Side-chain changes in a minibinder against a spore coat protein U domain

This site poses a problem of nonpolar fit. It is lined mainly by aliphatic and aromatic side chains and offers no charged groups to pair with, so hydrogen bonds must rely largely on exposed backbone. The target is a spore coat protein U domain-containing protein from a Planctomycetota bacterium, and the binder is a 75-residue minibinder. All structures and binding outcomes here are computed, and none has been tested experimentally.

Target sequence: MKLFASITLAVSLLAGAASAQNVISGSGCSGFSIGFSGAPQIGSSYTLSCSGGPASGPLALFIGLPDPTGTDITFIGATSCSIYINLSFLATIPGLSTDGSGAFSTTVSIANNPGDVGVVIGQQFAAISIGANPLGVVTTDLLTTTIQS

Starting binder sequence: MSKKEYLKLAKKYNIKVRKEGNSVTVSGDGESLTLTKKDDGTYELSLNGEYVKEMSSEELEGYIFFFPFFVYLSD

Structure prediction before any mutation:
Amino acid sequence: MKLFASITLAVSLLAGAASAQNVISGSGCSGFSIGFSGAPQIGSSYTLSCSGGPASGPLALFIGLPDPTGTDITFIGATSCSIYINLSFLATIPGLSTDGSGAFSTTVSIANNPGDVGVVIGQQFAAISIGANPLGVVTTDLLTTTIQS
Amino acid sequence: MSKKEYLKLAKKYNIKVRKEGNSVTVSGDGESLTLTKKDDGTYELSLNGEYVKEMSSEELEGYIFFFPFFVYLSD
Repeated sequence: MKLFASITLAVSLLAGAASAQNVISGSGCSGFSIGFSGAPQIGSSYTLSCSGGPASGPLALFIGLPDPTGTDITFIGATSCSIYINLSFLATIPGLSTDGSGAFSTTVSIANNPGDVGVVIGQQFAAISIGANPLGVVTTDLLTTTIQS
Repeated sequence: MSKKEYLKLAKKYNIKVRKEGNSVTVSGDGESLTLTKKDDGTYELSLNGEYVKEMSSEELEGYIFFFPFFVYLSD
């Protein structure tokens, strides 16, 4: 159940109302973590990032319908990793790379479309990490974004 | 990771990869993931025997990078 009125007042006073629409949940494996800065406002942008990944390696972003329960993919060899995007509504953006510190950052621009307010988007990174587990893939926790005005 | 490299690791860690006709299944710990190439050139993904989605070859390219066992079907 939503307690928006109460939560909104408290978050606004703490200057965190914008960041409350970007929510991290779940668990990354092998120390691989998703991050963000800024608020997902129409006509604006926020920063999407990951850290703790393998250095200078192949990286992809999963985008779609968030699934906070997750699909545990240990059985295909990614030990204690989960996919937190609903598999039926998951798209990939391949061809990214972590830097020498195992991190990546990008700006997500949000069109100034009032009709997008309230749209919920899940985001999660996956990286090739040979030797981390039998599959050689690690995943971050989940960023759930709710677009706001 | 290449197909040959993945199969070597899968065997080492008791992860079963099985190709049957146009289907590849990876299984372990009572779970399974199956991709089936259909006659119309699309691919059907199933988890534990249940339908998940149908995807195009372009969508599959994003998956093969992280799920190399599916390369059996990309040829």

In the starting model, the binder's third helix lays F65, F66, F67, P68 and F69 across the target's nonpolar face. Binder I15, V26, E31, L33 and L47 gather around target F75 and I76, while binder V52 and K53 run alongside target L87 to L90. Each design is compared with the baseline, the best sequence up to that point.

(1) Once Y to W at position 13 is introduced, the binder is predicted to be neither tighter nor weaker. Both rings rest against target P134 from a binder loop, and the larger indole finds no additional partner. The baseline is unchanged.

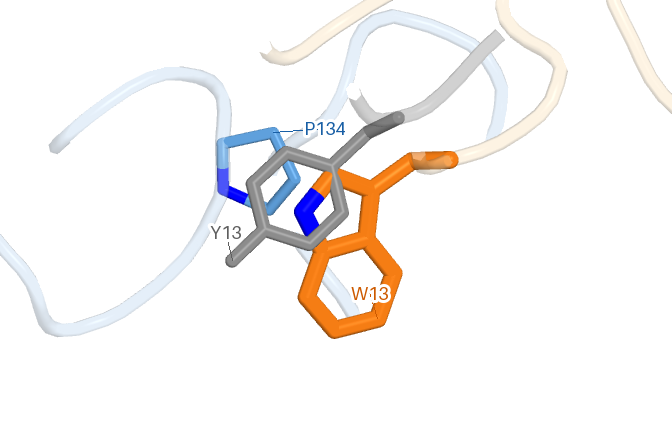
Y to W at position 13 beside target P134, with the old side chain gray, the new one orange and target residues blue. In every panel, a dashed line is a polar contact in that particular model; some don't hold up in repeat predictions, and the text doesn't count them.

(2) For K to E at position 53 with E to M at position 59, the model expects binding to fall sharply. Binder K53, on the fifth strand, touches target S88 and hydrogen-bonds to the backbone of L90, whereas binder E59, in the second helix, has no lasting contact. The variant cannot be placed reliably. Charge reversal at the interface is a plausible cause, but the changes are not separated, and neither is kept.

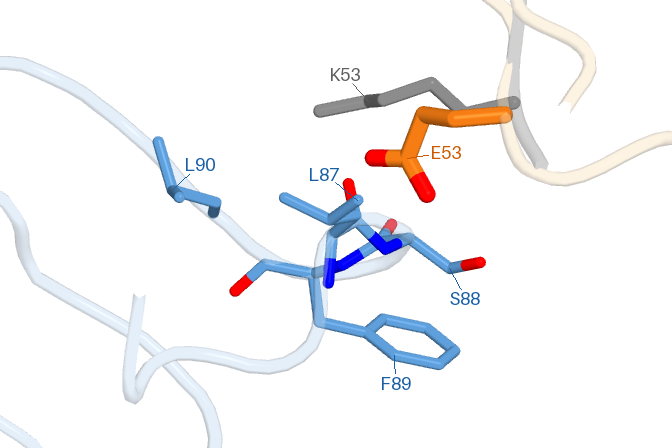
K to E at position 53 near target L87, S88, F89 and L90, with the binders superimposed.

(3) Y to M at position 6 is predicted to impair binding. From the binder's first helix, Y6 hydrogen-bonds to the backbone of target I76 and leans on L135. Methionine lacks both hydroxyl and ring and keeps neither interaction, which may explain the decline. Binder F69 also loses target I76. Y6 stays.

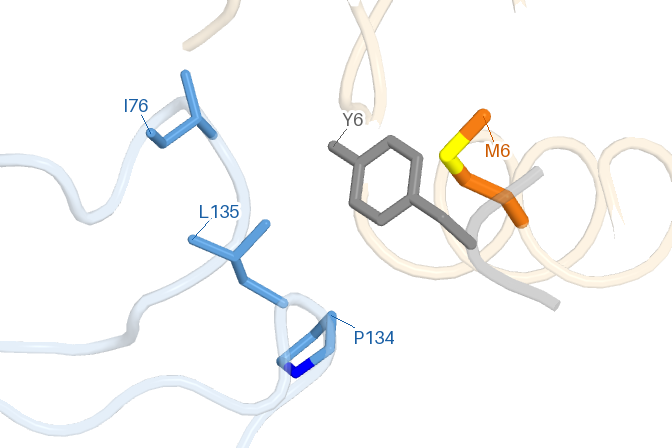
Y to M at position 6, with target I76, P134 and L135.

(4) Given I to L at position 64 and F to Y at position 70, binding is predicted to rise. Neither third-helix position engages the target consistently before or after, and binder I15 loses target P134, so the contacts do not explain the gain. Leucine generally suits a helix better than isoleucine, but neither change can be credited alone. Both enter the baseline.

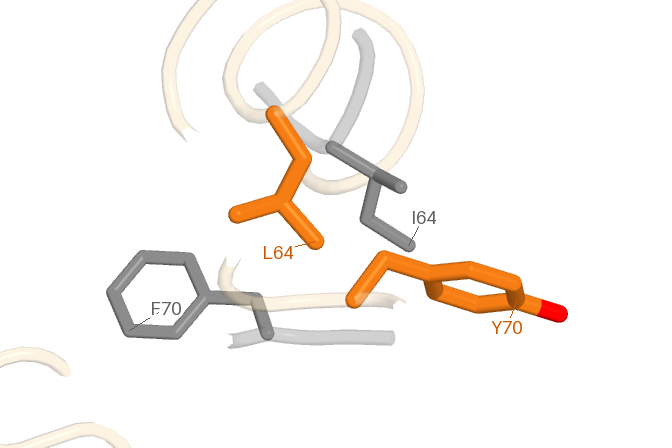
I to L at position 64 and F to Y at position 70, with no target residue near enough to draw.

(5) According to the structural model, G to L at position 62 greatly decreases binding. This glycine, in the binder's second helix, only grazes target T92. Leucine reaches target P94, while binder Y6 loses target L135. The added bulk may shift the binder, or the chain may need glycine's flexibility here. G62 is retained.

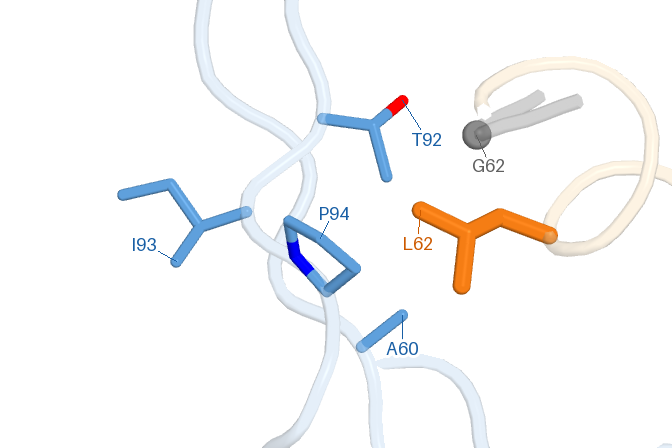
G to L at position 62, with target A60, T92, I93 and P94.

(6) Once K to D at position 53 is introduced, the binder becomes much weaker in the model. In this baseline K53 lies against target S88, whereas aspartate only brushes target L87, S88 and L90. A short carboxylate likely offers too little nonpolar surface and, like the glutamate of design 2, cannot donate a hydrogen bond to a backbone carbonyl. K53 stays.

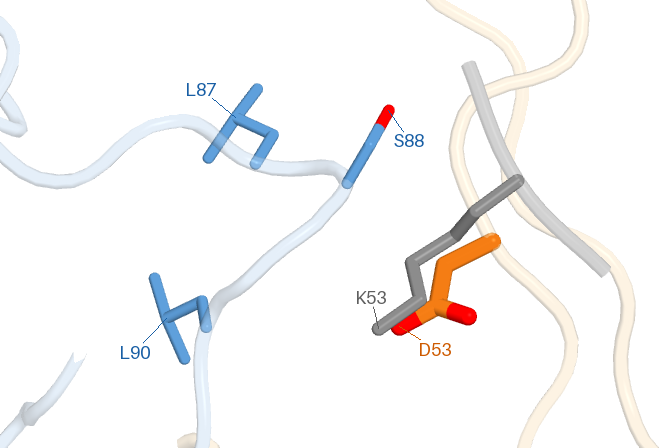
K to D at position 53, with target L87, S88 and L90.

(7) For F to M at position 65 with F to H at position 66, the model expects binding to fall. In the baseline's third helix, F65 now meets target P58 and A60, and F66 meets target F62. Both replacements merely skim target I128 and V137. A flexible chain and a polar ring may cover this nonpolar face less well, though their separate effects are unknown. Both are discarded.

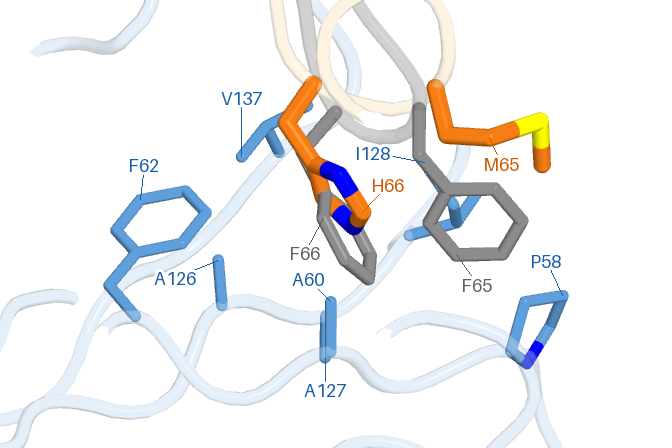
F to M at position 65 and F to H at position 66, with target P58, A60, F62, A126 to I128 and V137.

(8) F to L at position 66 is predicted to improve binding. The binder gives up this ring's contact with target F62, and leucine makes no persistent contact of its own. Its neighbors, however, are seated differently: binder L64 now covers target A60 and A126 to I128, and binder F65 meets target F62, I76 and I83. Removing the ring may let the helix settle into a better fit. L66 joins the baseline.

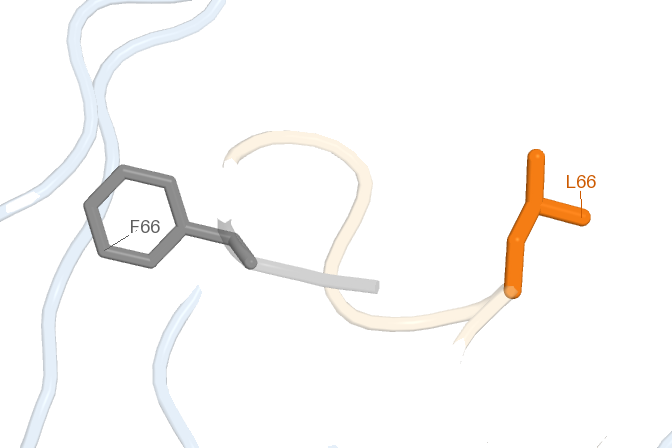
F to L at position 66 with the binders superimposed and no target residue near enough to draw.

(9) Given M to F at position 55, predicted binding drops steeply. M55, on the binder's fifth strand, has no regular target partner, and the variant's placement is uncertain. The contacts offer no explanation, although a rigid ring could disturb the binder's own packing. M55 is kept.

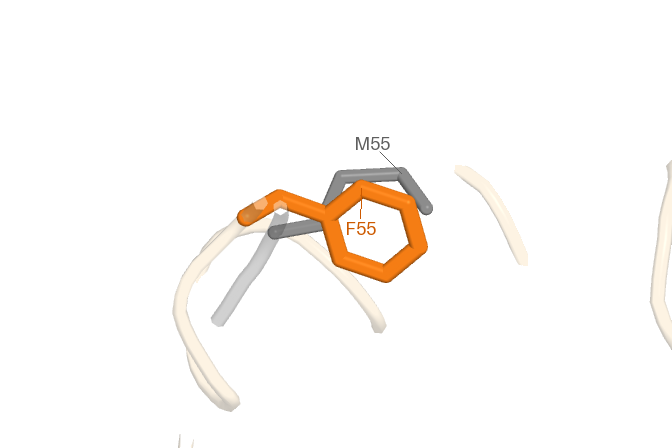
M to F at position 55, with no target residue near enough to draw.

(10) According to the structural model, Y to W at position 13 with F to Y at position 65 greatly decreases binding. Binder W13 sits more fully against target P134 than Y13 does. Binder Y65 leaves target F62, I76 and I83 for P58 to A60, A126 and I128. Binder L64 loses target A60, A126 and A127, while binder L66 picks up target F62. Since W13 is neutral in design 1, suspicion falls on Y65. Neither is adopted.

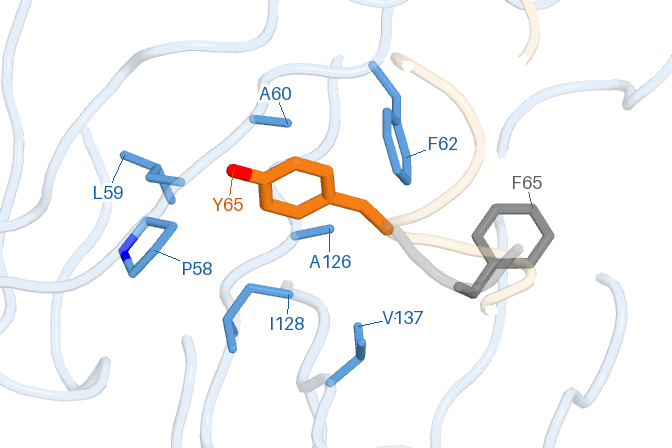
F to Y at position 65, with target P58 to A60, F62, A126, I128 and V137.

(11) Once F to Y at position 65 is introduced alone, the binder is predicted to be much weaker. The ring again moves, to target P58 to A60 and I128, and binder L64 loses the same alanines. Binder L66 takes over target F62 and I83 without making up the loss. This change thus suffices for the decline, perhaps because burying a hydroxyl among target F62, I76 and I83 is costly. F65 remains.

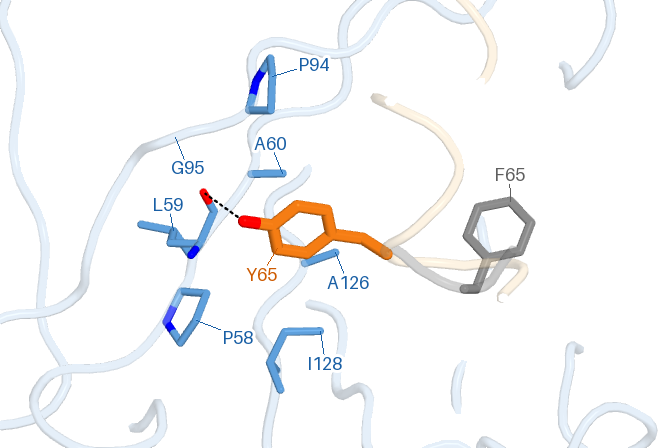
F to Y at position 65, with target P58 to A60, P94, G95, A126 and I128.

(12) For Y to M at position 13 with L to Q at position 33, the model expects binding to fall steeply. Binder Y13 only just reaches target P134, but L33, on the binder's third strand, nestles against target F75 and I76. No dependable complex emerges. An amide plausibly suits those nonpolar residues poorly, though it is not tested alone. The baseline stands.

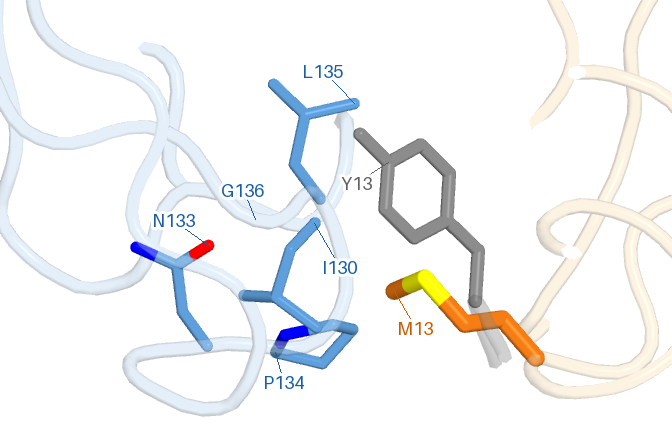
Y to M at position 13, with target I130 and N133 to G136.

(13) F to A at position 67 is expected to make no difference to binding. Binder F67 touches target I76 and I83 in the starting design, but F65 now fills that role. Neither F67 nor alanine holds a target contact in this arrangement, so the ring appears dispensable. With no gain, F67 stays.

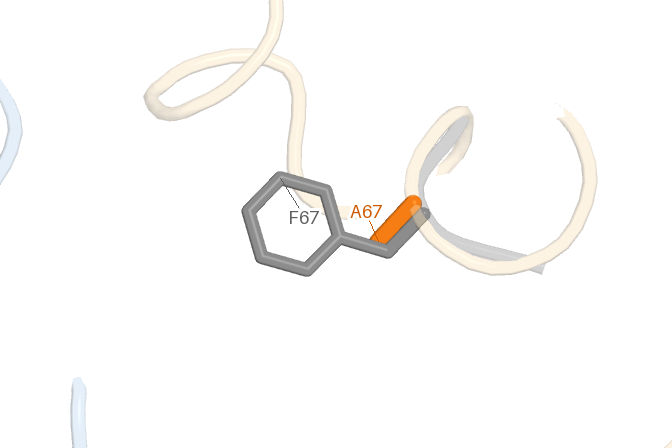
F to A at position 67, with no target residue near enough to draw.

(14) Given K to A at position 12 and L to K at position 64, computed binding drops sharply. K12, in the binder's first helix, has no stable target contact, while binder L64 covers target A60, A126, A127 and I128. The variant's position is unresolved. Placing a charge on this nonpolar patch is the likelier cause, although the pair is not separated. Neither change is kept.

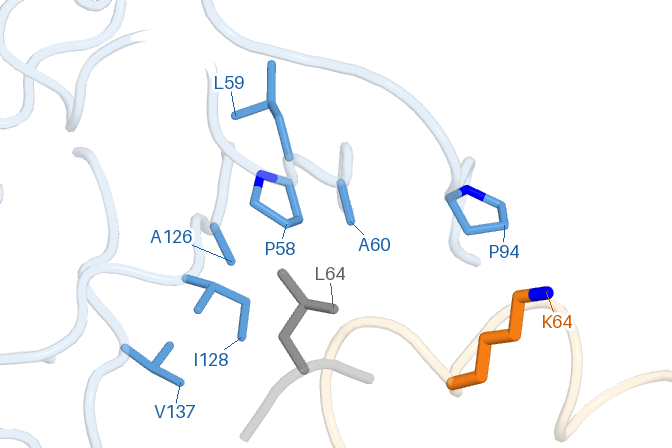
L to K at position 64 near target P58 to A60, A126, I128 and V137, with the binders superimposed.

(15) According to the structural model, I to M at position 15 with K to V at position 53 strongly decreases binding. Binder I15 contacts target I76 from a loop, and binder K53 hydrogen-bonds to the backbone of target L90. The variant has no trustworthy placement. Valine cannot supply a side-chain hydrogen bond and methionine alters the nonpolar fit, so either could contribute. Both are dropped.

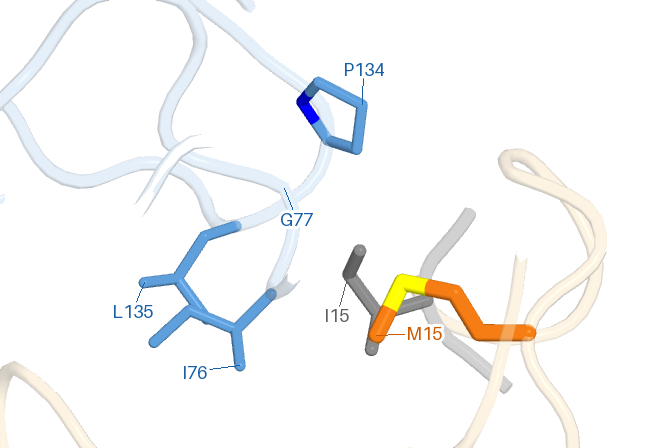
I to M at position 15, with target I76, G77, P134 and L135.

(16) Once V to H at position 52 is introduced, the binder is expected to be far weaker. Binder V52 lies against target L87 and S88 and forms a backbone hydrogen bond to S88. With histidine, the model finds no convincing arrangement. A compact, strand-favoring side chain may hold the backbones together better than a larger polar ring. V52 stays.

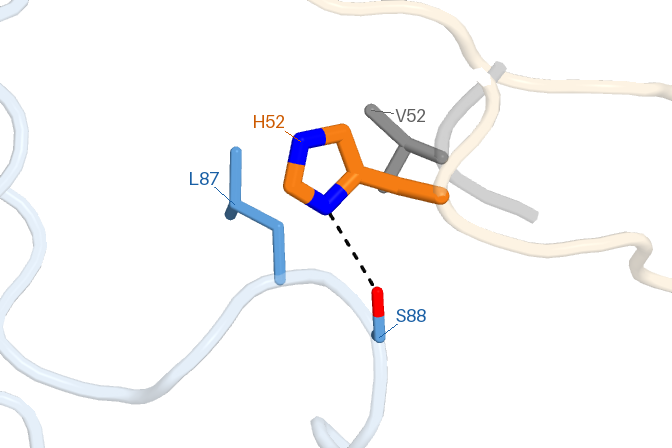
V to H at position 52, with target L87 and S88.

(17) For Y to R at position 63, the model expects binding to fall markedly. From a binder loop, Y63 rests against target L90 and T92 and hydrogen-bonds to the L90 backbone. The variant cannot be positioned with confidence. Arginine can donate hydrogen bonds, but it likely replaces the ring poorly and has no acidic partner here. Y63 is retained.

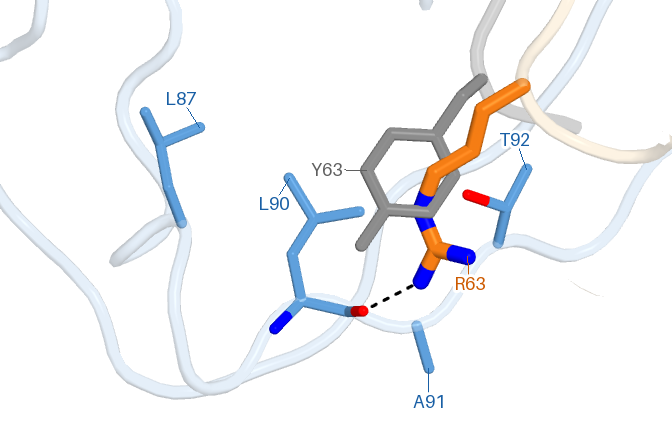
Y to R at position 63, with target L87, L90, A91 and T92.

The best binder is design 8, which carries I to L at position 64, F to L at position 66 and F to Y at position 70. Its modelled interface is confident, and it is predicted to bind far better than the starting design.

Final binder sequence: MSKKEYLKLAKKYNIKVRKEGNSVTVSGDGESLTLTKKDDGTYELSLNGEYVKEMSSEELEGYLFLFPFYVYLSD

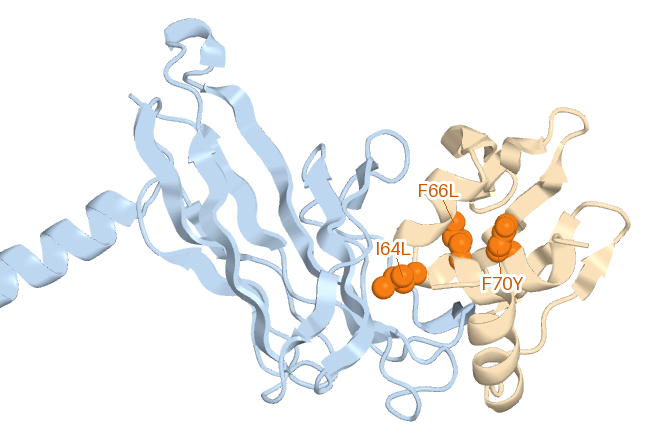
The final complex, with the target pale blue, the binder pale orange and side chains that differ from the start as orange spheres.

The predictions favor a closely fitted nonpolar helix, with leucine at binder position 64 over target A60 and A126 to I128, and phenylalanine at 65 against target F62, I76 and I83. Leucine is preferred to phenylalanine at 66, while the ring at 67 is optional. Binder I15, V26, E31 and L33 surround target F75 and I76, and binder P68 meets target L135, though none of these is tested alone. Along target L87 to T92, the predictions favor compact valine at binder position 52, and lysine at 53 and tyrosine at 63 for their hydrogen bonds to the target backbone.

Away from these contacts, the model prefers tyrosine to methionine at binder position 6, methionine to phenylalanine at 55, and glycine to leucine at 62. It disfavors an acid at 53, histidine at 52, arginine at 63 and a hydroxyl at 65. On the weaker evidence of paired changes, polar or charged side chains at 33 and 64 are also best avoided.